# Nanobody design against a limonene-1,2-epoxide hydrolase domain

The target was a limonene-1,2-epoxide hydrolase domain-containing protein from Pseudomonadota: MSANTQVVMDFVDAWNARDFDRIMSFFDEDSFYHNLPMDPVTGTAAIRGVLEAFFNSASDIDWVVHAISETADGTVLTERSDKFLINRQWMTLPVMGAFEMDGNIIRKWRDYFDLKTFESEMARVSA

The starting binder was a 118-residue nanobody: QVKLEESGGGLVQAGGSLRLSCAASGSTGDIYDMGWFRQAPGKEREFVADIRFKKDKTYYADSVKGRFTIYRDNYKNTVYLQMNSLKPEDTAVYYCNADVEYSPGIYWGQGTQVTVSS

The site lay mostly on the target's strands, which presented acidic D60, D62 and E79, basic K83, and the nonpolar surfaces of V64, L85, W90 and P94. Loop residue R88 and helical T117, E121 and R124 bordered them. The binder engaged this surface with all three CDRs and some framework residues. Numbering is sequential along each chain and follows no antibody scheme.

All structures and effects on binding described here were computed, not measured. Each candidate was made from, and compared with, the best design so far, called the incumbent.

## CDR3 and CDR1 around target K83 and W90

The binder mutation V100→L left the predicted hold on the target tighter than in the starting design. Both residues in this CDR3 position made a backbone hydrogen bond to target K83, and leucine added no contact, so the contacts did not explain the gain. This candidate became the incumbent.

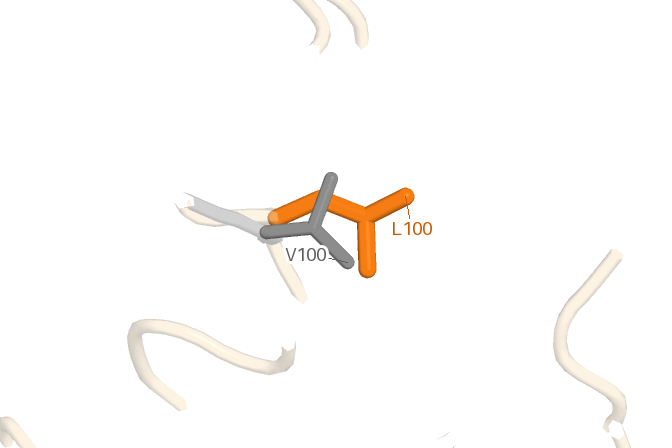
V100→L, with no target residue near enough to draw; close-ups show the old side chain in gray, the new one in orange and target residues in blue. Each close-up shows one of several predicted models, with close polar atoms joined by dashes; the text goes by what most predictions agree on, which may be fewer bonds.

With D33→N and L100→S in place, the binder roughly matched the incumbent in predicted binding. In CDR1, asparagine packed against target W90 as the similarly shaped aspartate had, while serine kept the backbone bond to target K83. This suggested that the charge at 33 was dispensable, though opposing effects of the two mutations could have cancelled. Neither was kept.

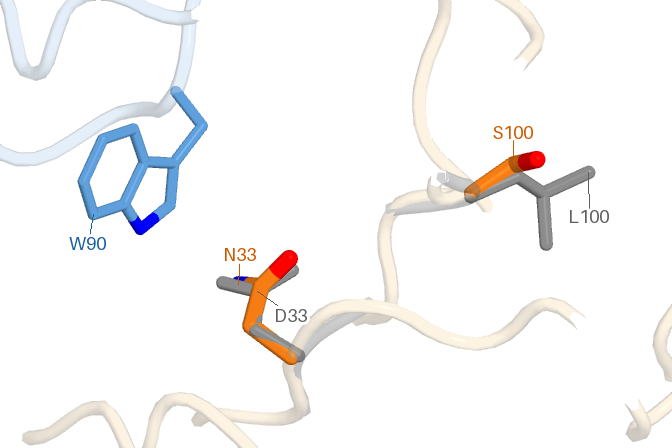
D33→N and L100→S, with target W90.

When Y32→Q was made, predicted recognition of the target deteriorated sharply. The CDR1 tyrosine had hydrogen-bonded to target D62 and packed against D62, K83 and W90. With glutamine, the binder could not be placed reliably, so there were no new contacts to compare. Glutamine can form hydrogen bonds but probably could not replace the broad, rigid face of the ring. Y32 stayed.

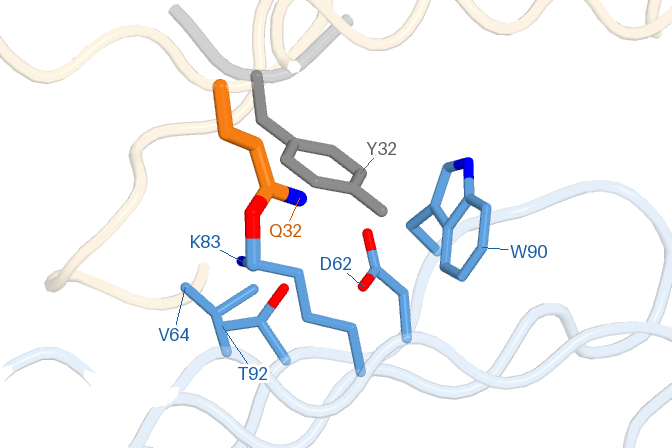
Y32→Q, with target D62, V64, K83, W90 and T92.

Once D33→T and D50→R were in the sequence, predicted affinity was lower. Threonine only grazed target W90. In CDR2, arginine gave up the aspartate's hydrogen bond to W90, packing against that residue instead and bonding to the backbone of target R88. Binder Y59 also lost its packing on W90, and binder Y60 its backbone bond to R88. The long arginine may have disturbed its neighbours, but the loss could not be assigned to either mutation alone. Both were dropped.

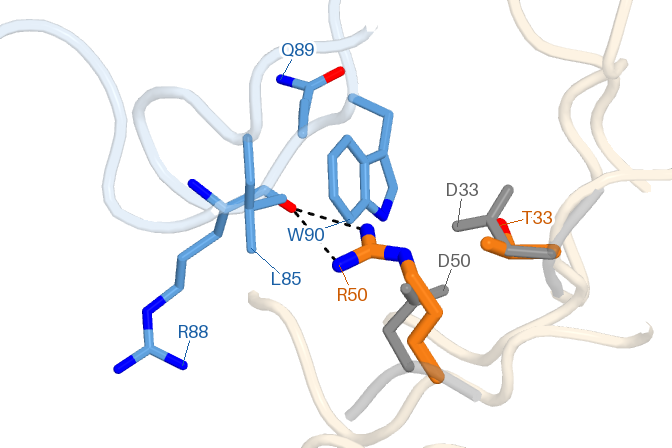
D33→T and D50→R, with target L85, R88, Q89 and W90.

## The strand face and the adjoining helix

The candidate carrying P104→E was predicted to underperform the incumbent by a wide margin. The CDR3 proline had packed against target T92, P94, T117 and E121, where strand met helix. No dependable model of the complex emerged with glutamate. It probably freed a backbone that proline had restrained, and it would have brought a negative charge close to target E121. P104 was retained.

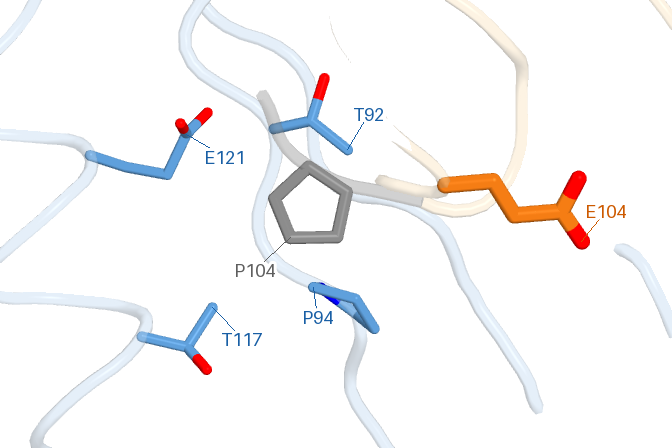
P104→E, with the variant laid onto the earlier design's pose beside target T92, P94, T117 and E121.

With D33→Y, predicted binding weakened greatly. Tyrosine still packed against target W90, but the surrounding contacts shifted. Binder D50 lost its hydrogen bond to W90, F37 its packing on target Q89, and K57 its salt bridge to target D60. Salt bridges appeared from binder R52 to target D60 and from binder D99 to target K83, evidently without making up the loss. The ring was probably too bulky for a position that had accepted asparagine, and D33 stayed.

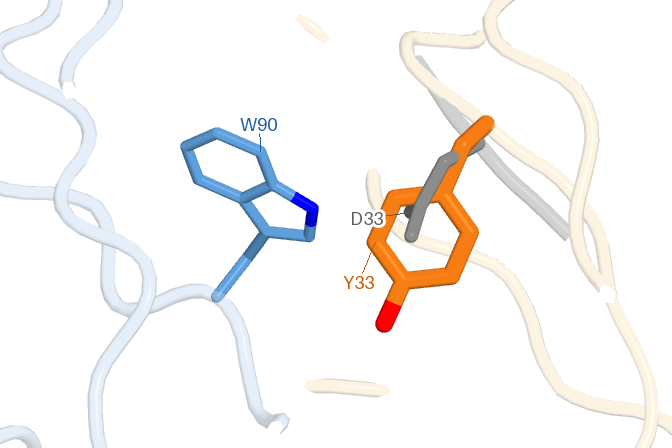
D33→Y, with target W90.

Y102→R left the modelled grip on the target tighter than the incumbent's. The CDR3 tyrosine had only packed against target H66. Arginine preserved that packing and added a salt bridge to target E79 and a backbone hydrogen bond to target S81. Its long chain could apparently lie against the histidine while its positive tip reached an acidic partner. This candidate became the incumbent, carrying L100 and R102.

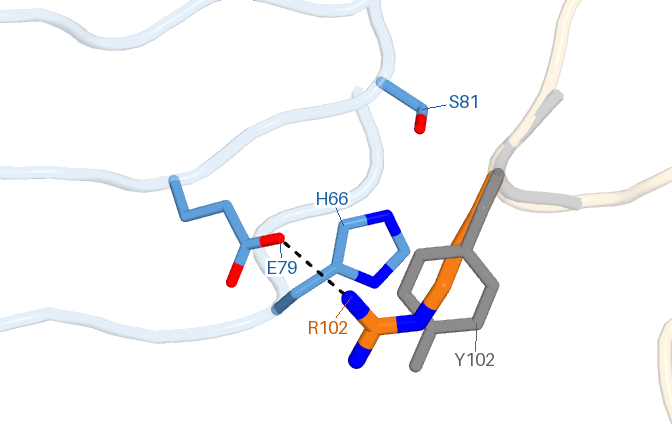
Y102→R, with target H66, E79 and S81.

## The region around target D62

With Y32→S and L100→G in place, the binder was predicted to underperform the incumbent. Serine hydrogen-bonded to target K83 but lost the tyrosine's bond to D62 and all its packing, while binder R52 gained packing on target K83 and W90. Glycine kept the backbone bond at 100. Nearby, however, binder E101 lost its packing on target H66 and its backbone bond to K83, and binder R102 lost its bond to target S81. The missing ring, a more flexible CDR3 or both could have been responsible. Neither mutation was carried forward.

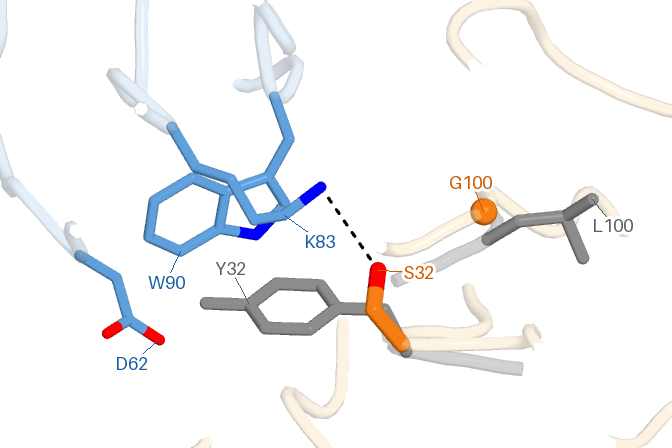
Y32→S and L100→G, with target D62, K83 and W90.

When K54→R and L100→E were made together, predicted recognition improved. The CDR2 lysine had formed a salt bridge with target D62 in the starting design but had no consistent contact in the incumbent. Arginine made that bridge and packed against target D62 and V64, plausibly helped by its broad, flat charged group. Glutamate at 100 simply kept the backbone bond to target K83. Binder R52 gained packing on target W90, while R102 lost its backbone bond to target S81. The contacts pointed toward R54, but no candidate separated the two mutations. Both joined R102 in the new incumbent.

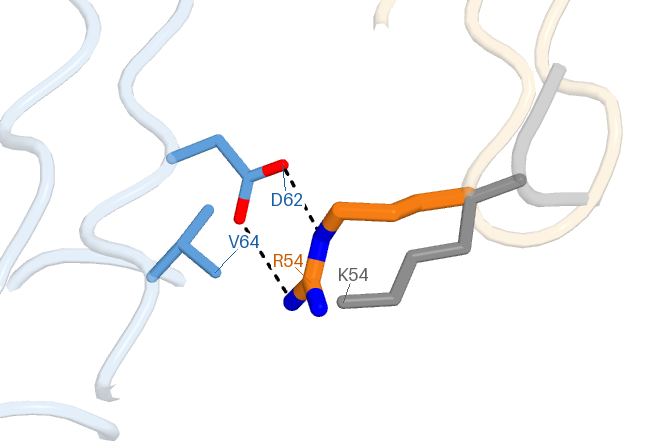
K54→R, with target D62 and V64.

## CDR2 and CDR1 across target D60, L85 and W90

Once Y59→F was in the sequence, computed affinity was lower. The CDR2 tyrosine had hydrogen-bonded to target D60 and packed against D60, L85 and W90. Phenylalanine, lacking only the hydroxyl, made just glancing contact with target D60 and R88. Binder D50 lost its bond to W90 and F37 its packing on target Q89, although binder R52 gained a salt bridge to D60. The hydroxyl therefore seemed to hold the ring in position as well as supplying a bond. Y59 stayed.

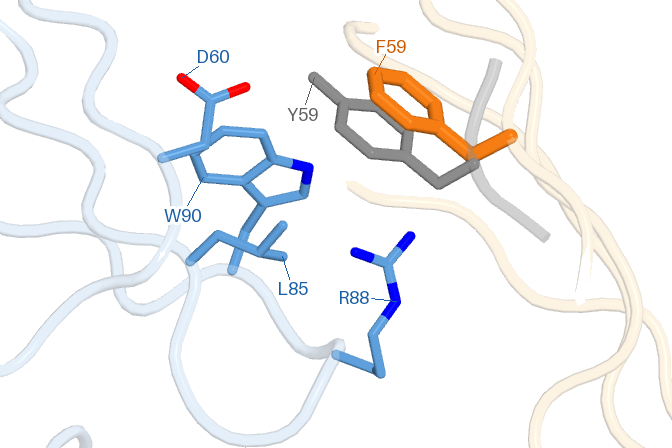
Y59→F, with target D60, L85, R88 and W90.

The candidate carrying K57→R performed much like the incumbent in the predictions. Either residue at this CDR2 position formed a salt bridge with target D60. A positive charge on a long side chain appeared sufficient, and arginine found no additional partner. K57 was kept.

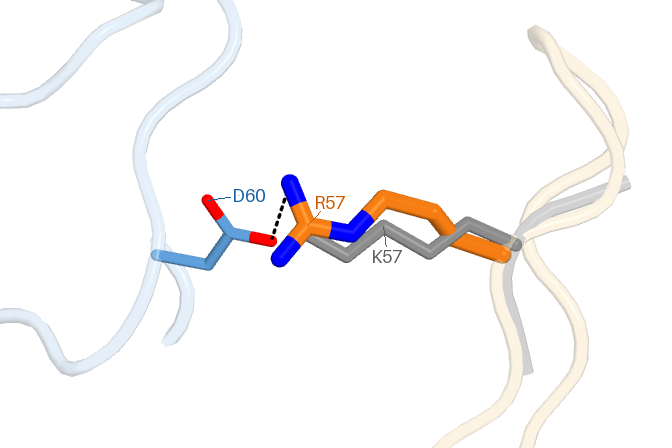
K57→R, with target D60.

With R52→Y, modelled binding weakened severely. The CDR2 arginine had combined a salt bridge to target D62 with packing on W90, and tyrosine preserved only the packing. Binder D50 also lost its bond to W90 and K57 its bridge to target D60, while binder D33 switched from packing on W90 to hydrogen bonding with it. A neutral ring apparently could not stand in for a positive charge beside this acidic patch. R52 remained.

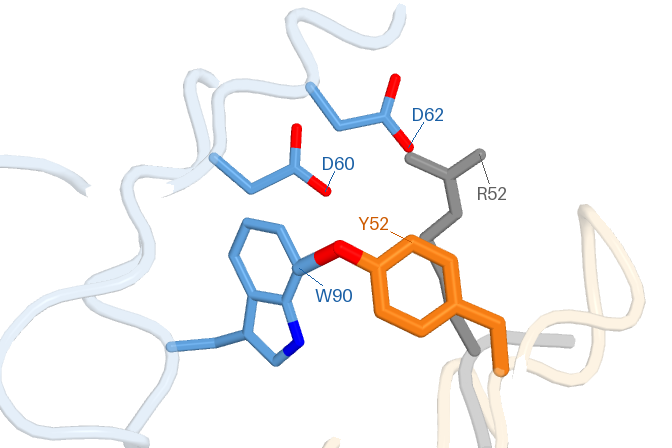
R52→Y, with target D60, D62 and W90.

Y59→I left the predicted hold on the target looser. Isoleucine merely brushed target L85 and R88, with neither the tyrosine's bond to D60 nor its packing on W90. As with phenylalanine, binder R52 gained a bridge to D60 and D50 lost its bond to W90. Binder R54 also stopped packing on target D62. Nonpolar character alone seemed insufficient at this position, and the mutation was dropped.

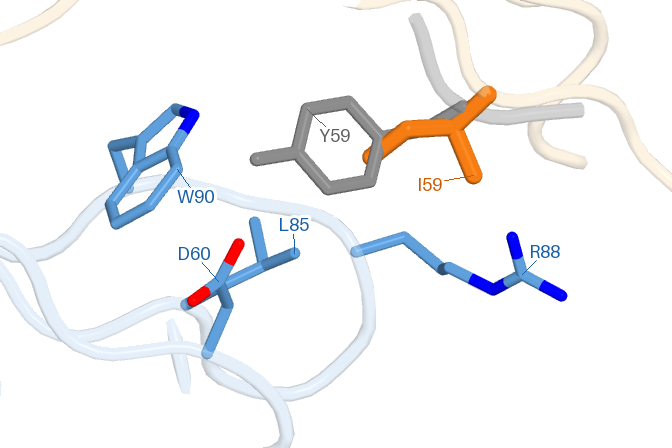
Y59→I, with target D60, L85, R88 and W90.

With Y32→L in place, the binder fell short of the incumbent in predicted binding. Leucine packed against target K83 but lost the tyrosine's contacts with D62 and W90. Binder R52 came close to the like-charged K83, Y59 lost packing on target D60 and W90, and E101 lost packing on target V64. Together with the glutamine and serine candidates, this suggested that the position needed a ring and a polar tip together, though the contacts did not show why glutamine had fared worst. Y32 was retained.

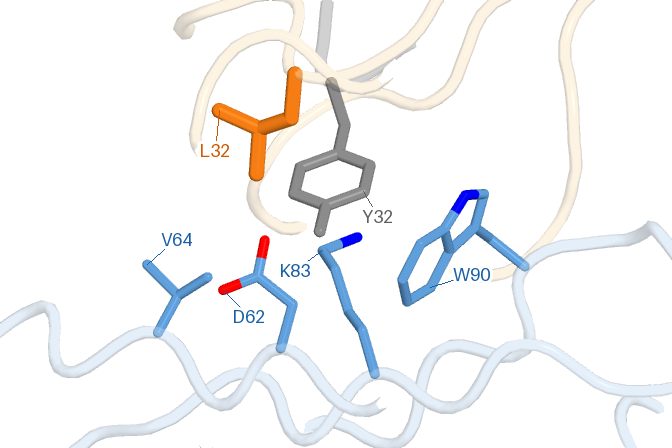
Y32→L, with target D62, V64, K83 and W90.

When Y59→R was made, predicted recognition deteriorated steeply. Arginine packed against target L85 and hydrogen-bonded to the backbone of R88, but it lost the tyrosine's contacts with D60 and W90 and sat near R88's own positive charge. Binder D50 again lost its bond to W90. All three replacements at 59 had broken the same links, and charge repulsion may explain why this one cost more. The incumbent was unchanged.

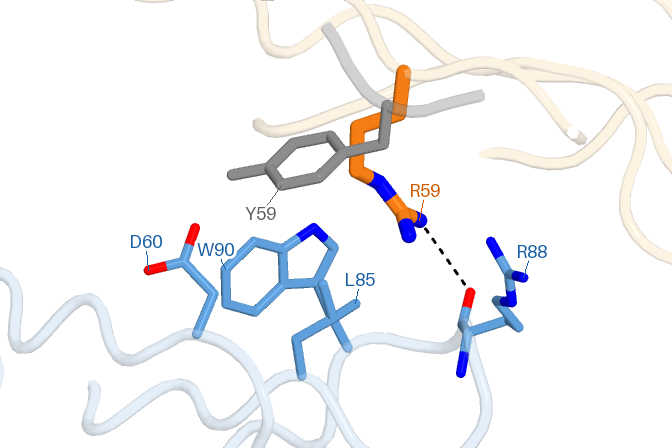
Y59→R, with target D60, L85, R88 and W90.

## The assembled interface

The best design carried K54→R, V100→E (by way of leucine) and Y102→R. Its interface was modelled with confidence, and its predicted binding was far better than that of the starting design.

Its sequence was: QVKLEESGGGLVQAGGSLRLSCAASGSTGDIYDMGWFRQAPGKEREFVADIRFRKDKTYYADSVKGRFTIYRDNYKNTVYLQMNSLKPEDTAVYYCNADEERSPGIYWGQGTQVTVSS

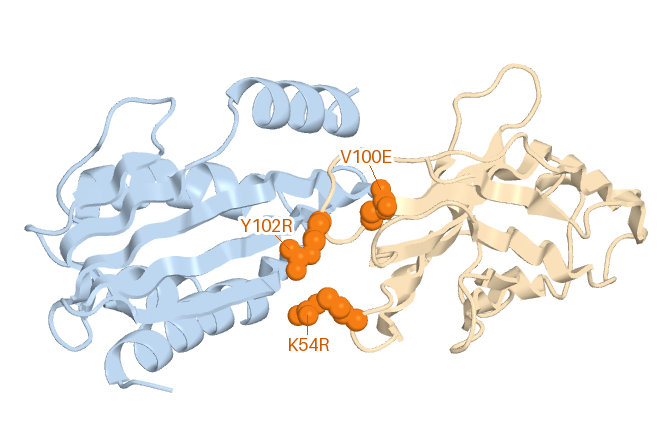
The whole final complex, with the target in pale blue, the binder in pale orange and the side chains that differ from the start as orange spheres.

The predictions favored a binder that surrounded target W90 while pairing with the acidic residues along the strands. Tyrosine was preferred at binder 32 and 59, each packing on W90 and hydrogen-bonding to an aspartate, target D62 and D60 respectively. Positive side chains suited the acidic partners: R52 and R54 for target D62, lysine or arginine at 57 for D60, and R102 for E79. The evidence for R54 came only from a double mutation.

Beside target W90, the predictions favored a small polar residue at binder 33, with D50 left to supply its hydrogen bond. In CDR3, they favored keeping proline at 104 against the target's strand and helix. Position 100 bonded to target K83 through its backbone with every side chain tried, so it appeared the most open to variation. The changes to avoid were replacing either tyrosine, removing the charge at 52, adding bulk at 33, and placing a like charge beside target R88 or E121.